# Tuning a nanobody against a transglycosylase SLT domain

The target is a transglycosylase SLT domain-containing protein from Gammaproteobacteria. The site is a mostly helical surface with some adjoining loop residues, presenting a mix of charged, aromatic and aliphatic side chains.

Target sequence: MRKHFQAFLSVALTLTLSGHAIADIDNCFMEAAGRYKVPAKLLKAIALVESNNKTDAINGKNSDGSRDYGLMQINSQHLERLQPYRITAPVLVRDPCTNIHVGAWILAENLVTTKGNLWAAVGAYNAGFSTKPKVQKARRKYVAKVRNALQRIGE

Starting nanobody: QVQLQESGGGLVQAGGSLRLTCALSERSFLLAALGWFRQPPGKEREFVASLRLSSGRTHYTDSVKGRFTISRDNAENTLYLQMNSLKTEDTAVYYCAASATYSGLSPEDYAYWGQGTQVTVSS

A model of the two together, with the target as the first chain:
Amino acid sequence: MRKHFQAFLSVALTLTLSGHAIADIDNCFMEAAGRYKVPAKLLKAIALVESNNKTDAINGKNSDGSRDYGLMQINSQHLERLQPYRITAPVLVRDPCTNIHVGAWILAENLVTTKGNLWAAVGAYNAGFSTKPKVQKARRKYVAKVRNALQRIGE
Amino acid sequence: QVQLQESGGGLVQAGGSLRLTCALSERSFLLAALGWFRQPPGKEREFVASLRLSSGRTHYTDSVKGRFTISRDNAENTLYLQMNSLKTEDTAVYYCAASATYSGLSPEDYAYWGQGTQVTVSS
Repeated sequence: MRKHFQAFLSVALTLTLSGHAIADIDNCFMEAAGRYKVPAKLLKAIALVESNNKTDAINGKNSDGSRDYGLMQINSQHLERLQPYRITAPVLVRDPCTNIHVGAWILAENLVTTKGNLWAAVGAYNAGFSTKPKVQKARRKYVAKVRNALQRIGE
Repeated sequence: QVQLQESGGGLVQAGGSLRLTCALSERSFLLAALGWFRQPPGKEREFVASLRLSSGRTHYTDSVKGRFTISRDNAENTLYLQMNSLKTEDTAVYYCAASATYSGLSPEDYAYWGQGTQVTVSS
């Protein structure tokens, strides 16, 4: 996830054509949370921070040339390992339920890497695991945004 | 890679039953759905039933509702199709398939396929 330079962008290619009922997307968050053993409200908070809940969001402004796709802003670095499953960039944009499940899977992988440290896993969702001070700051900034979004969702 | 192998096909009289089995070679964290498709003689492959892995929710084509049941044994990594009250129009090659997307019921949405098993229903 290489998003720390472009956070909160209402991305230049964002299309707000949401045809989905909120209940259908909410069911996808609950299902993905149960399957990958991550909190559903946390996934919703990440989606709010990443795309403002816009299922068709595309970010092409990452400094490393990567792109981010859809509701959970799945980074193009994952496309190679998604290819055997036929999960392509167009799928990640047009199928929000698949997008949510991929995002949950990535967060769950981070949680394994951080040995259950939830907020370290969340920070890494955006900025990865580098020990460089710039990346450590990006992780902390992202975690703060996700905590704020959790308050707004859970009130 | 996920590999799929069907078994349990054969010849059966109308009104009879068969149980198809599909063995999967591995579990994948990204598989979204398992399904059964069939190809009747001279026709294109068509959807029969699917099972959503994240919820267990099932879907059936109208012509098999109430007669066919899709199910899974998670411990054995096995998908089943129980086919009851078989009709001659159920004659087809039956395929199991796996998808990693949540959006479709078409063959194009499924990335992994078995080789098929013949089911023949005689009157």

Numbering runs sequentially along each chain, without an antibody numbering scheme. All structures and binding effects here were computed, and none was measured.

In the starting model, the nanobody's CDR1 loop lay against target R35, Y36, Y85 and W105, while CDR2 met E31. CDR3 stretched from target P84 through I87 to D95, C97, T98 and H101. A script chose the mutations, all in the binder, and each round built on the running best.

## Round 1: S54I

With S54I in CDR2, predicted affinity fell. The serine had rested against target E31 and hydrogen-bonded to it, a bond isoleucine cannot make. The variant could not be placed reliably on the target, so its contacts were unknown. The starting design stayed the running best.

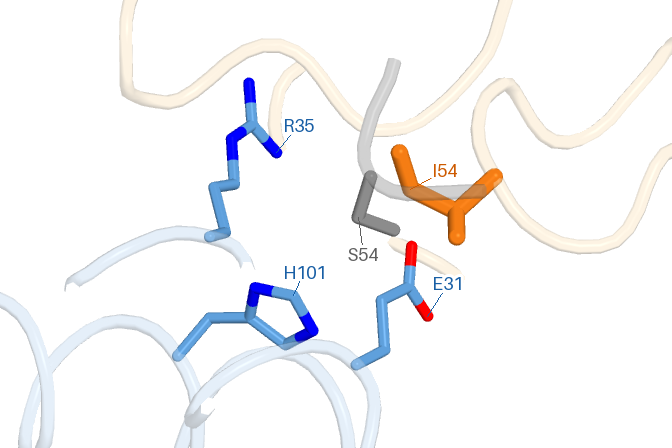
S54I near target E31, R35 and H101, with the old side chain in gray, the new one in orange and target residues in blue. Throughout, dashed lines are the polar contacts of just the one model drawn; the description keeps to bonds found in a majority of the models.

## Round 2: Y102F

Y102F in CDR3 sent computed binding sharply down. The tyrosine had nestled against target C97, T98 and H101, with side-chain hydrogen bonds to R35 and H101 and backbone bonds to D95 and T98. Phenylalanine lacks the hydroxyl, which may have mattered in this version of the binder. No dependable pose emerged, and the mutation was dropped.

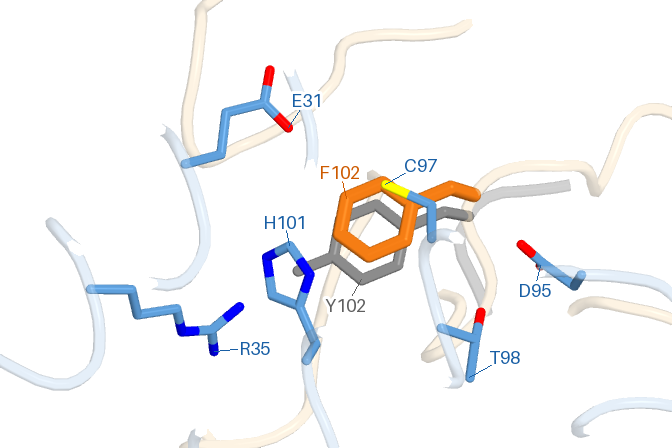
Y102F among target R35, D95, C97, T98 and H101.

## Round 3: L30Y

Predicted affinity fell steeply with L30Y in CDR1. Leucine had sat against the aromatic rings of target Y85 and W105, a natural setting for a nonpolar side chain. The longer, more rigid tyrosine may not have fitted there, though the complex was too uncertain to tell. Leucine stayed.

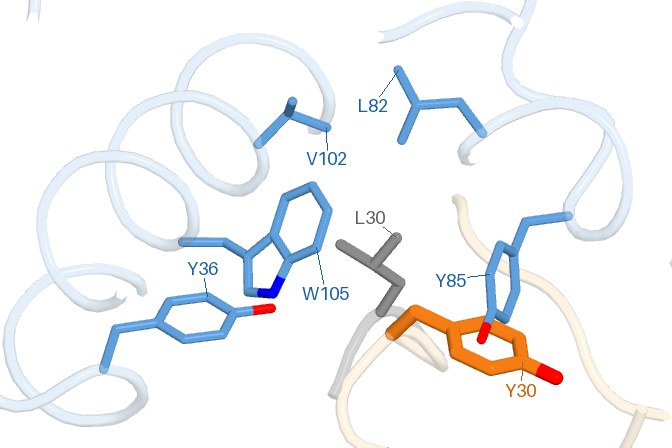
L30Y, laid onto the earlier design's pose, beside target Y85, V102 and W105.

## Round 4: T101H

T101H in CDR3 left computed binding about level. Threonine had only brushed target R86, I87, V91, D95 and T98. Histidine leaned against R86 and hydrogen-bonded to its backbone, but binder R52 and S55 lost their close packing with target E31. Gains and losses may have cancelled, and the mutation was not kept.

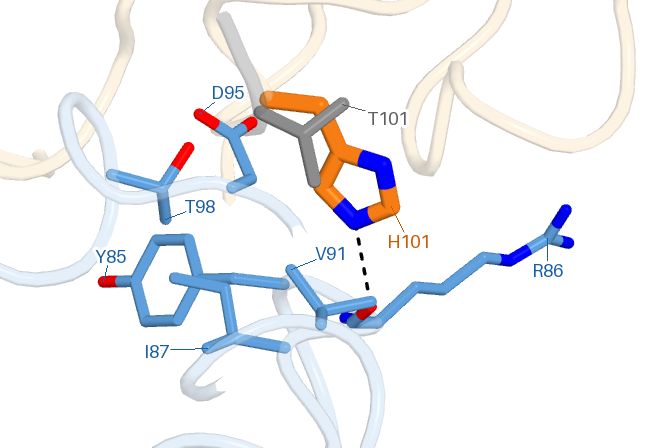
T101H with target R86, I87, V91, D95 and T98.

## Round 5: S28G

Predicted affinity held roughly steady after S28G in CDR1. Glycine gave up the serine's hydrogen bond and packing with target Y85 but retained the backbone bond to R35. Binder R52 also eased away from target E31. The serine side chain seemed to contribute little, and the running best was unchanged.

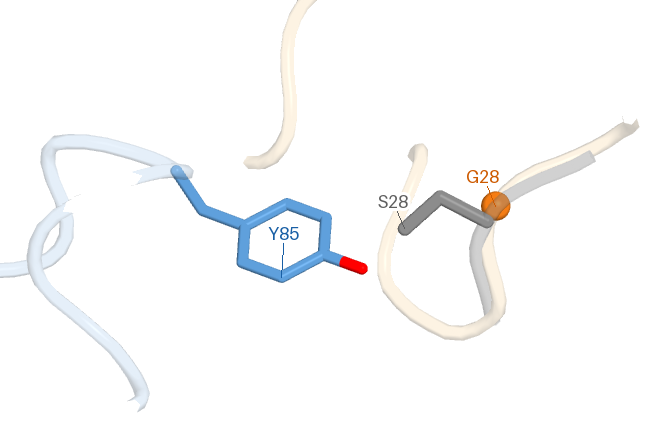
S28G next to target Y85.

## Round 6: A32V and Y102F

Combining A32V in CDR1 with Y102F made computed binding go down. Alanine had only grazed target R35, and valine added bulk there, while phenylalanine again removed the hydroxyl that bonded to target R35 and H101. With no trustworthy pose, valine's role was unclear. Neither mutation was carried forward.

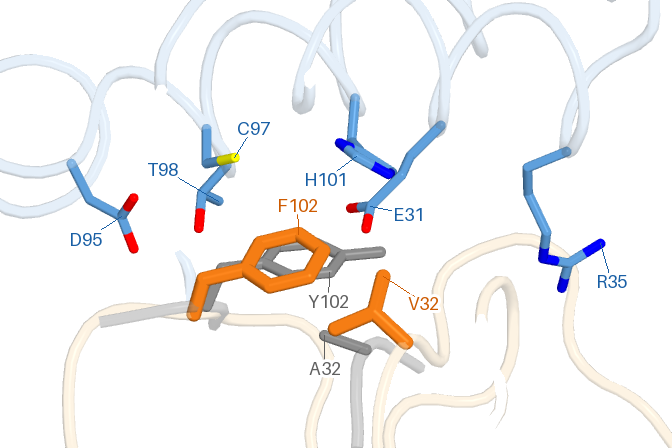
A32V and Y102F with target E31, R35, D95, T98 and H101.

## Round 7: F29G

F29G in CDR1 made little difference to predicted affinity. The phenylalanine had bonded to target R35 and Y36 through its backbone, and glycine did the same, although binder R52 lost its packing against target E31. The ring therefore appeared dispensable. The starting design remained the running best.

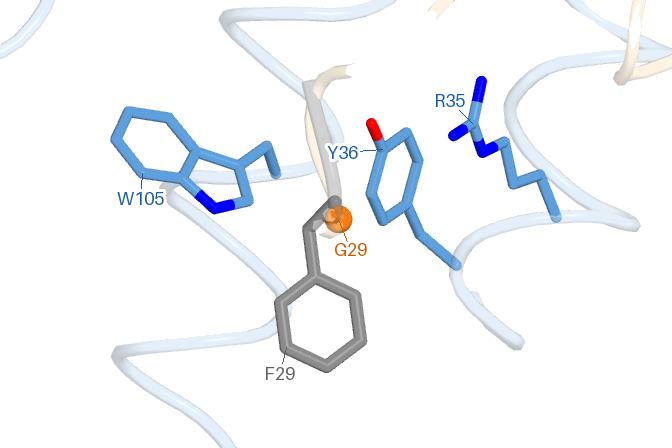
F29G near target R35, Y36 and W105.

## Round 8: S54I and T101I

Predicted affinity rose when S54I and T101I were made together. Binder I54 traded the hydrogen bond to target E31 for packing against both E31 and R35. Binder I101 settled against target R86 and V91, which threonine had scarcely reached. Isoleucine suits such surfaces, since even glutamate and arginine have nonpolar stems.

Elsewhere, binder D109 gained a salt bridge to target R94. Binder R52 and S55 lost their packing with target E31, and binder Y112 lost its bond to the backbone of target P84.

S54I alone had lowered computed binding, suggesting that T101I supplied the gain or that the two cooperated. T101I was never tried alone. The pair entered the running best.

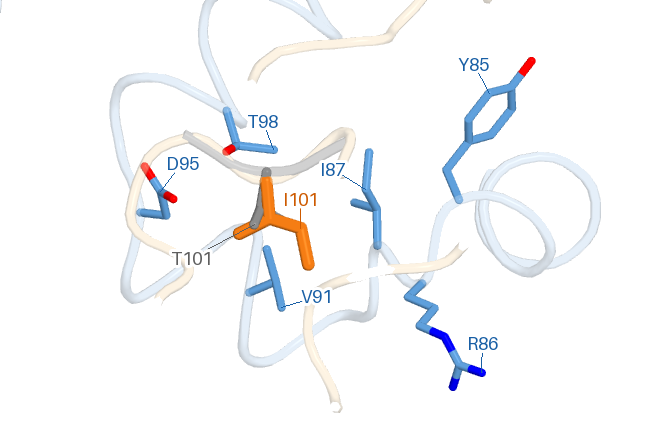
T101I among target R86, I87, V91, D95 and T98.

## Round 9: I101Y

Computed binding went far down with I101Y. Like isoleucine, tyrosine lay against target R86 and V91, and it added contact with I87 and a hydrogen bond to the R86 backbone. Binder S55 also returned to target E31.

However, neighboring binder Y102 lost its hydrogen bond to target R35, its backbone bond to D95 and its packing against T98. The large ring probably made room for itself at its neighbor's expense. Isoleucine stayed.

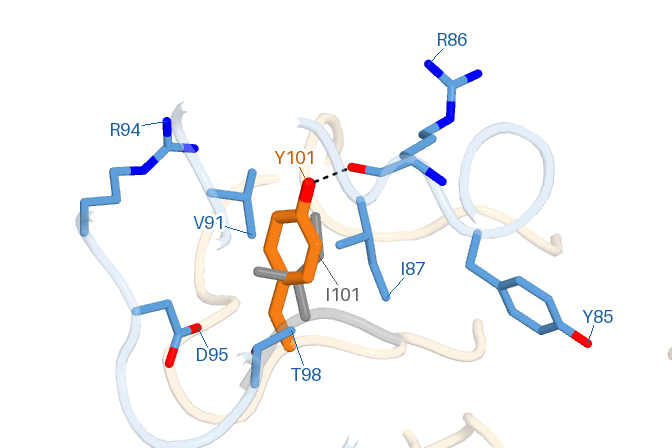
I101Y with target R86, I87, V91, D95 and T98.

## Round 10: I101F

I101F also brought a large fall in predicted affinity. Isoleucine had fitted against target R86 and V91, whereas the phenylalanine variant had no reliable placement. Taken with the tyrosine result, this pointed to the bulk of a six-membered ring as the likely problem. The mutation was discarded.

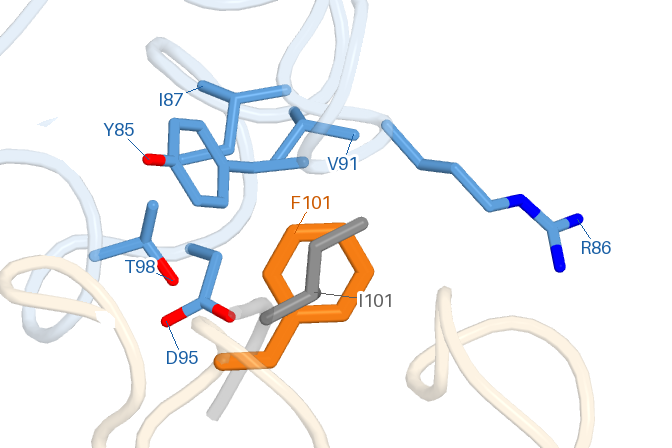
I101F beside target R86, I87, V91 and T98.

## Round 11: A111G

With A111G in CDR3, computed binding went down. Alanine had tucked against target Y85 and R86, while glycine only skimmed P84 and R86. Binder Y112 gained packing with Y85, but the salt bridge from binder D109 to target R94 disappeared. Alanine's methyl group may have both filled space and steadied the loop, and it was retained.

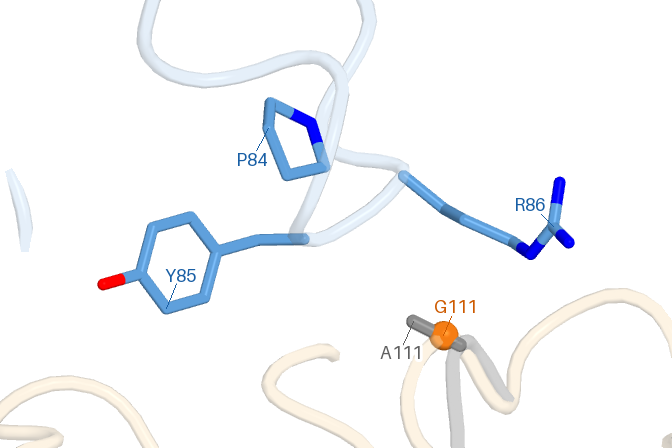
A111G near target P84, Y85 and R86.

## Round 12: A111D

Predicted affinity fell heavily with A111D. Aspartate might seem a good partner for target R86, but alanine had sat snugly against both that residue and the Y85 ring. A larger, charged group may have been hard to accommodate there, although no reliable pose was available to confirm it. The running best kept alanine.

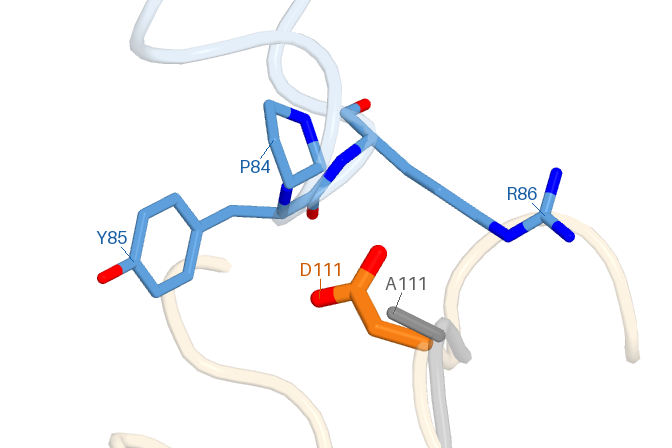
A111D, laid onto the earlier design's pose, with target P84, Y85 and R86.

## Round 13: R57S and Y102F

Computed binding went up with R57S in CDR2 plus Y102F. In the running best, binder R57 had formed a salt bridge with target D24, whereas serine made no lasting contact. Binder F102 lost the hydroxyl bonds to target R35 and H101 but kept the backbone bonds to D95 and T98 and the packing against C97, T98 and H101.

Those losses do not explain the gain. Y102F had lowered predicted affinity earlier, but it now accompanied R57S and the two isoleucines, so its effect probably depended on context. Neither mutation could be credited separately, and both joined the running best.

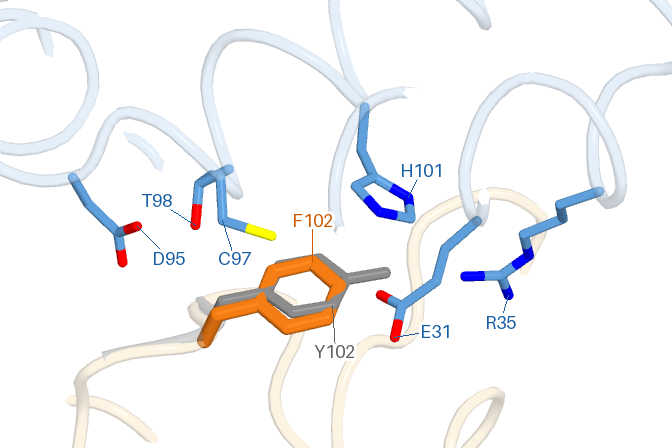
Y102F with target R35, D95, C97, T98 and H101.

## Round 14: Y110S

Y110S in CDR3 drove predicted affinity steeply down. The tyrosine had hydrogen-bonded to target R86 through its backbone, which serine could in principle also do, so that contact does not account for the fall. Such a short side chain may have supported the loop poorly. The variant's position on the target was uncertain, and it was dropped.

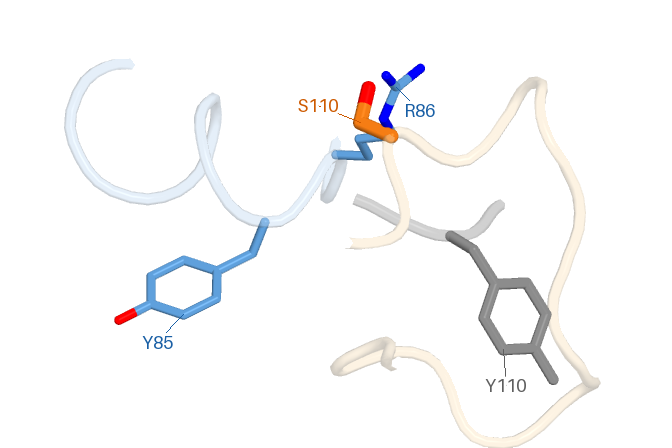
Y110S, laid onto the earlier design's pose, near target Y85 and R86.

## Round 15: I101S

Computed binding went a long way down with I101S, and no convincing complex emerged. The small, polar serine presumably could not replace isoleucine's packing against target R86 and V91. Position 101 thus seemed to have a narrow size range, with serine too small and phenylalanine and tyrosine too large. Isoleucine was kept.

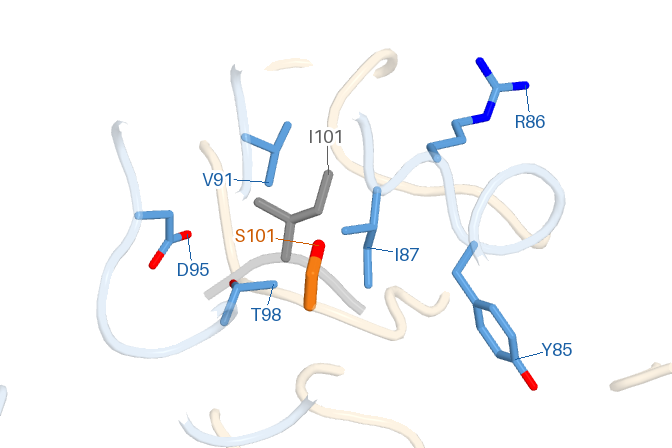
I101S, laid onto the earlier design's pose, among target R86, I87, V91 and T98.

## Round 16: F29P

Predicted affinity rose with F29P. Proline made the same backbone bonds to target R35 and Y36 as phenylalanine had, so the contacts offered no explanation. Because proline restricts the backbone, it may have held CDR1 in a shape suited to the site. The mutation became part of the running best.

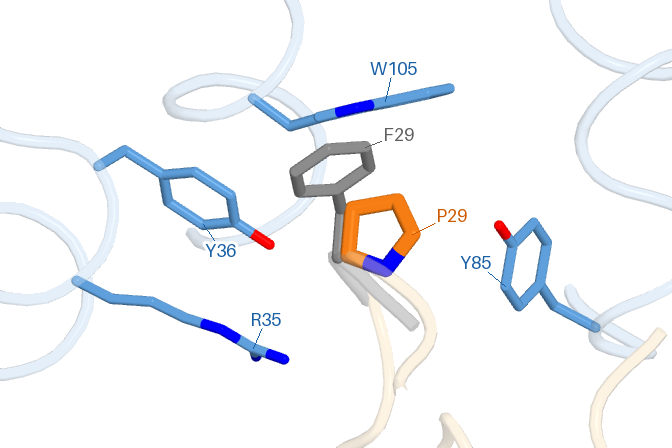
F29P beside target R35, Y36, Y85 and W105.

## Round 17: Y110Q

With Y110Q, computed binding went up. By this stage the tyrosine made only glancing contact with target R86, as did glutamine, and binder A111 lost its packing against R86. These contacts do not explain the rise. Glutamine may have been long enough to support the loop where serine was not, though the two were tried in different backgrounds. The mutation was kept.

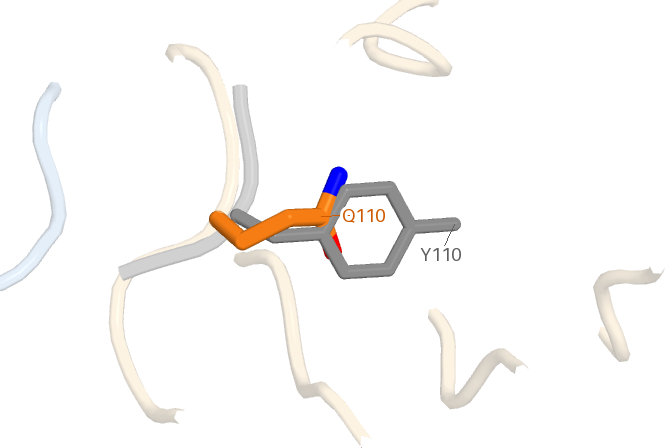
Y110Q, with no target residue close enough to be drawn.

## What this target wants from a binder

The best design overall carried F29P, S54I, R57S, T101I, Y102F and Y110Q. Its predicted affinity was far above that of the starting nanobody, and its interface was modelled with confidence.

Final nanobody: QVQLQESGGGLVQAGGSLRLTCALSERSPLLAALGWFRQPPGKEREFVASLRLISGSTHYTDSVKGRFTISRDNAENTLYLQMNSLKTEDTAVYYCAASAIFSGLSPEDQAYWGQGTQVTVSS

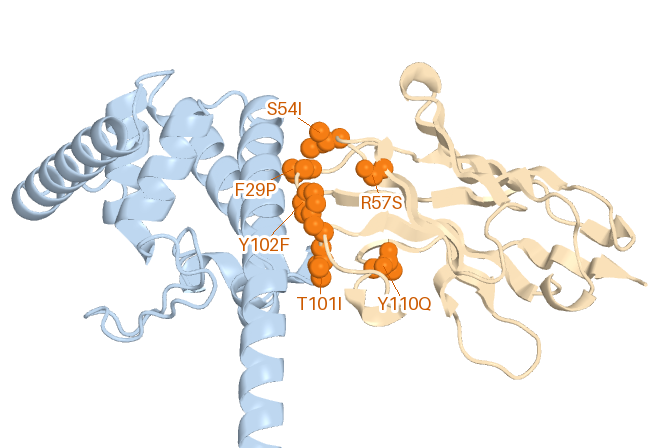
The whole final complex, with the target in pale blue, the binder in pale orange and side chains that differ from the start as orange spheres.

The predictions favored an interface built from close nonpolar packing and backbone hydrogen bonds. In CDR3, that meant a medium-sized aliphatic side chain at 101 against target R86 and V91, and an aromatic ring at 102 against C97, T98 and H101. Binder F102 and S103 bonded to target D95, and F102 also to T98. Small alanines at 100 and 111 lay against target Y85.

In CDR1, the models favored leucine at 30 against target Y85, V102 and W105, and proline at 29, while the backbone of binder L31 bonded to target R35. In CDR2, isoleucine at 54 covered target E31 and R35, but was favored only alongside T101I. Likewise, phenylalanine at 102 was favored only with R57S in the later background. Glutamine was preferred at 110 despite little direct contact.

The predictions argued against tyrosine at 30, serine or six-membered rings at 101, serine at 110, and glycine or aspartate at 111. Extra contacts were no guarantee of higher computed binding, especially when they came at the cost of those made by binder position 102.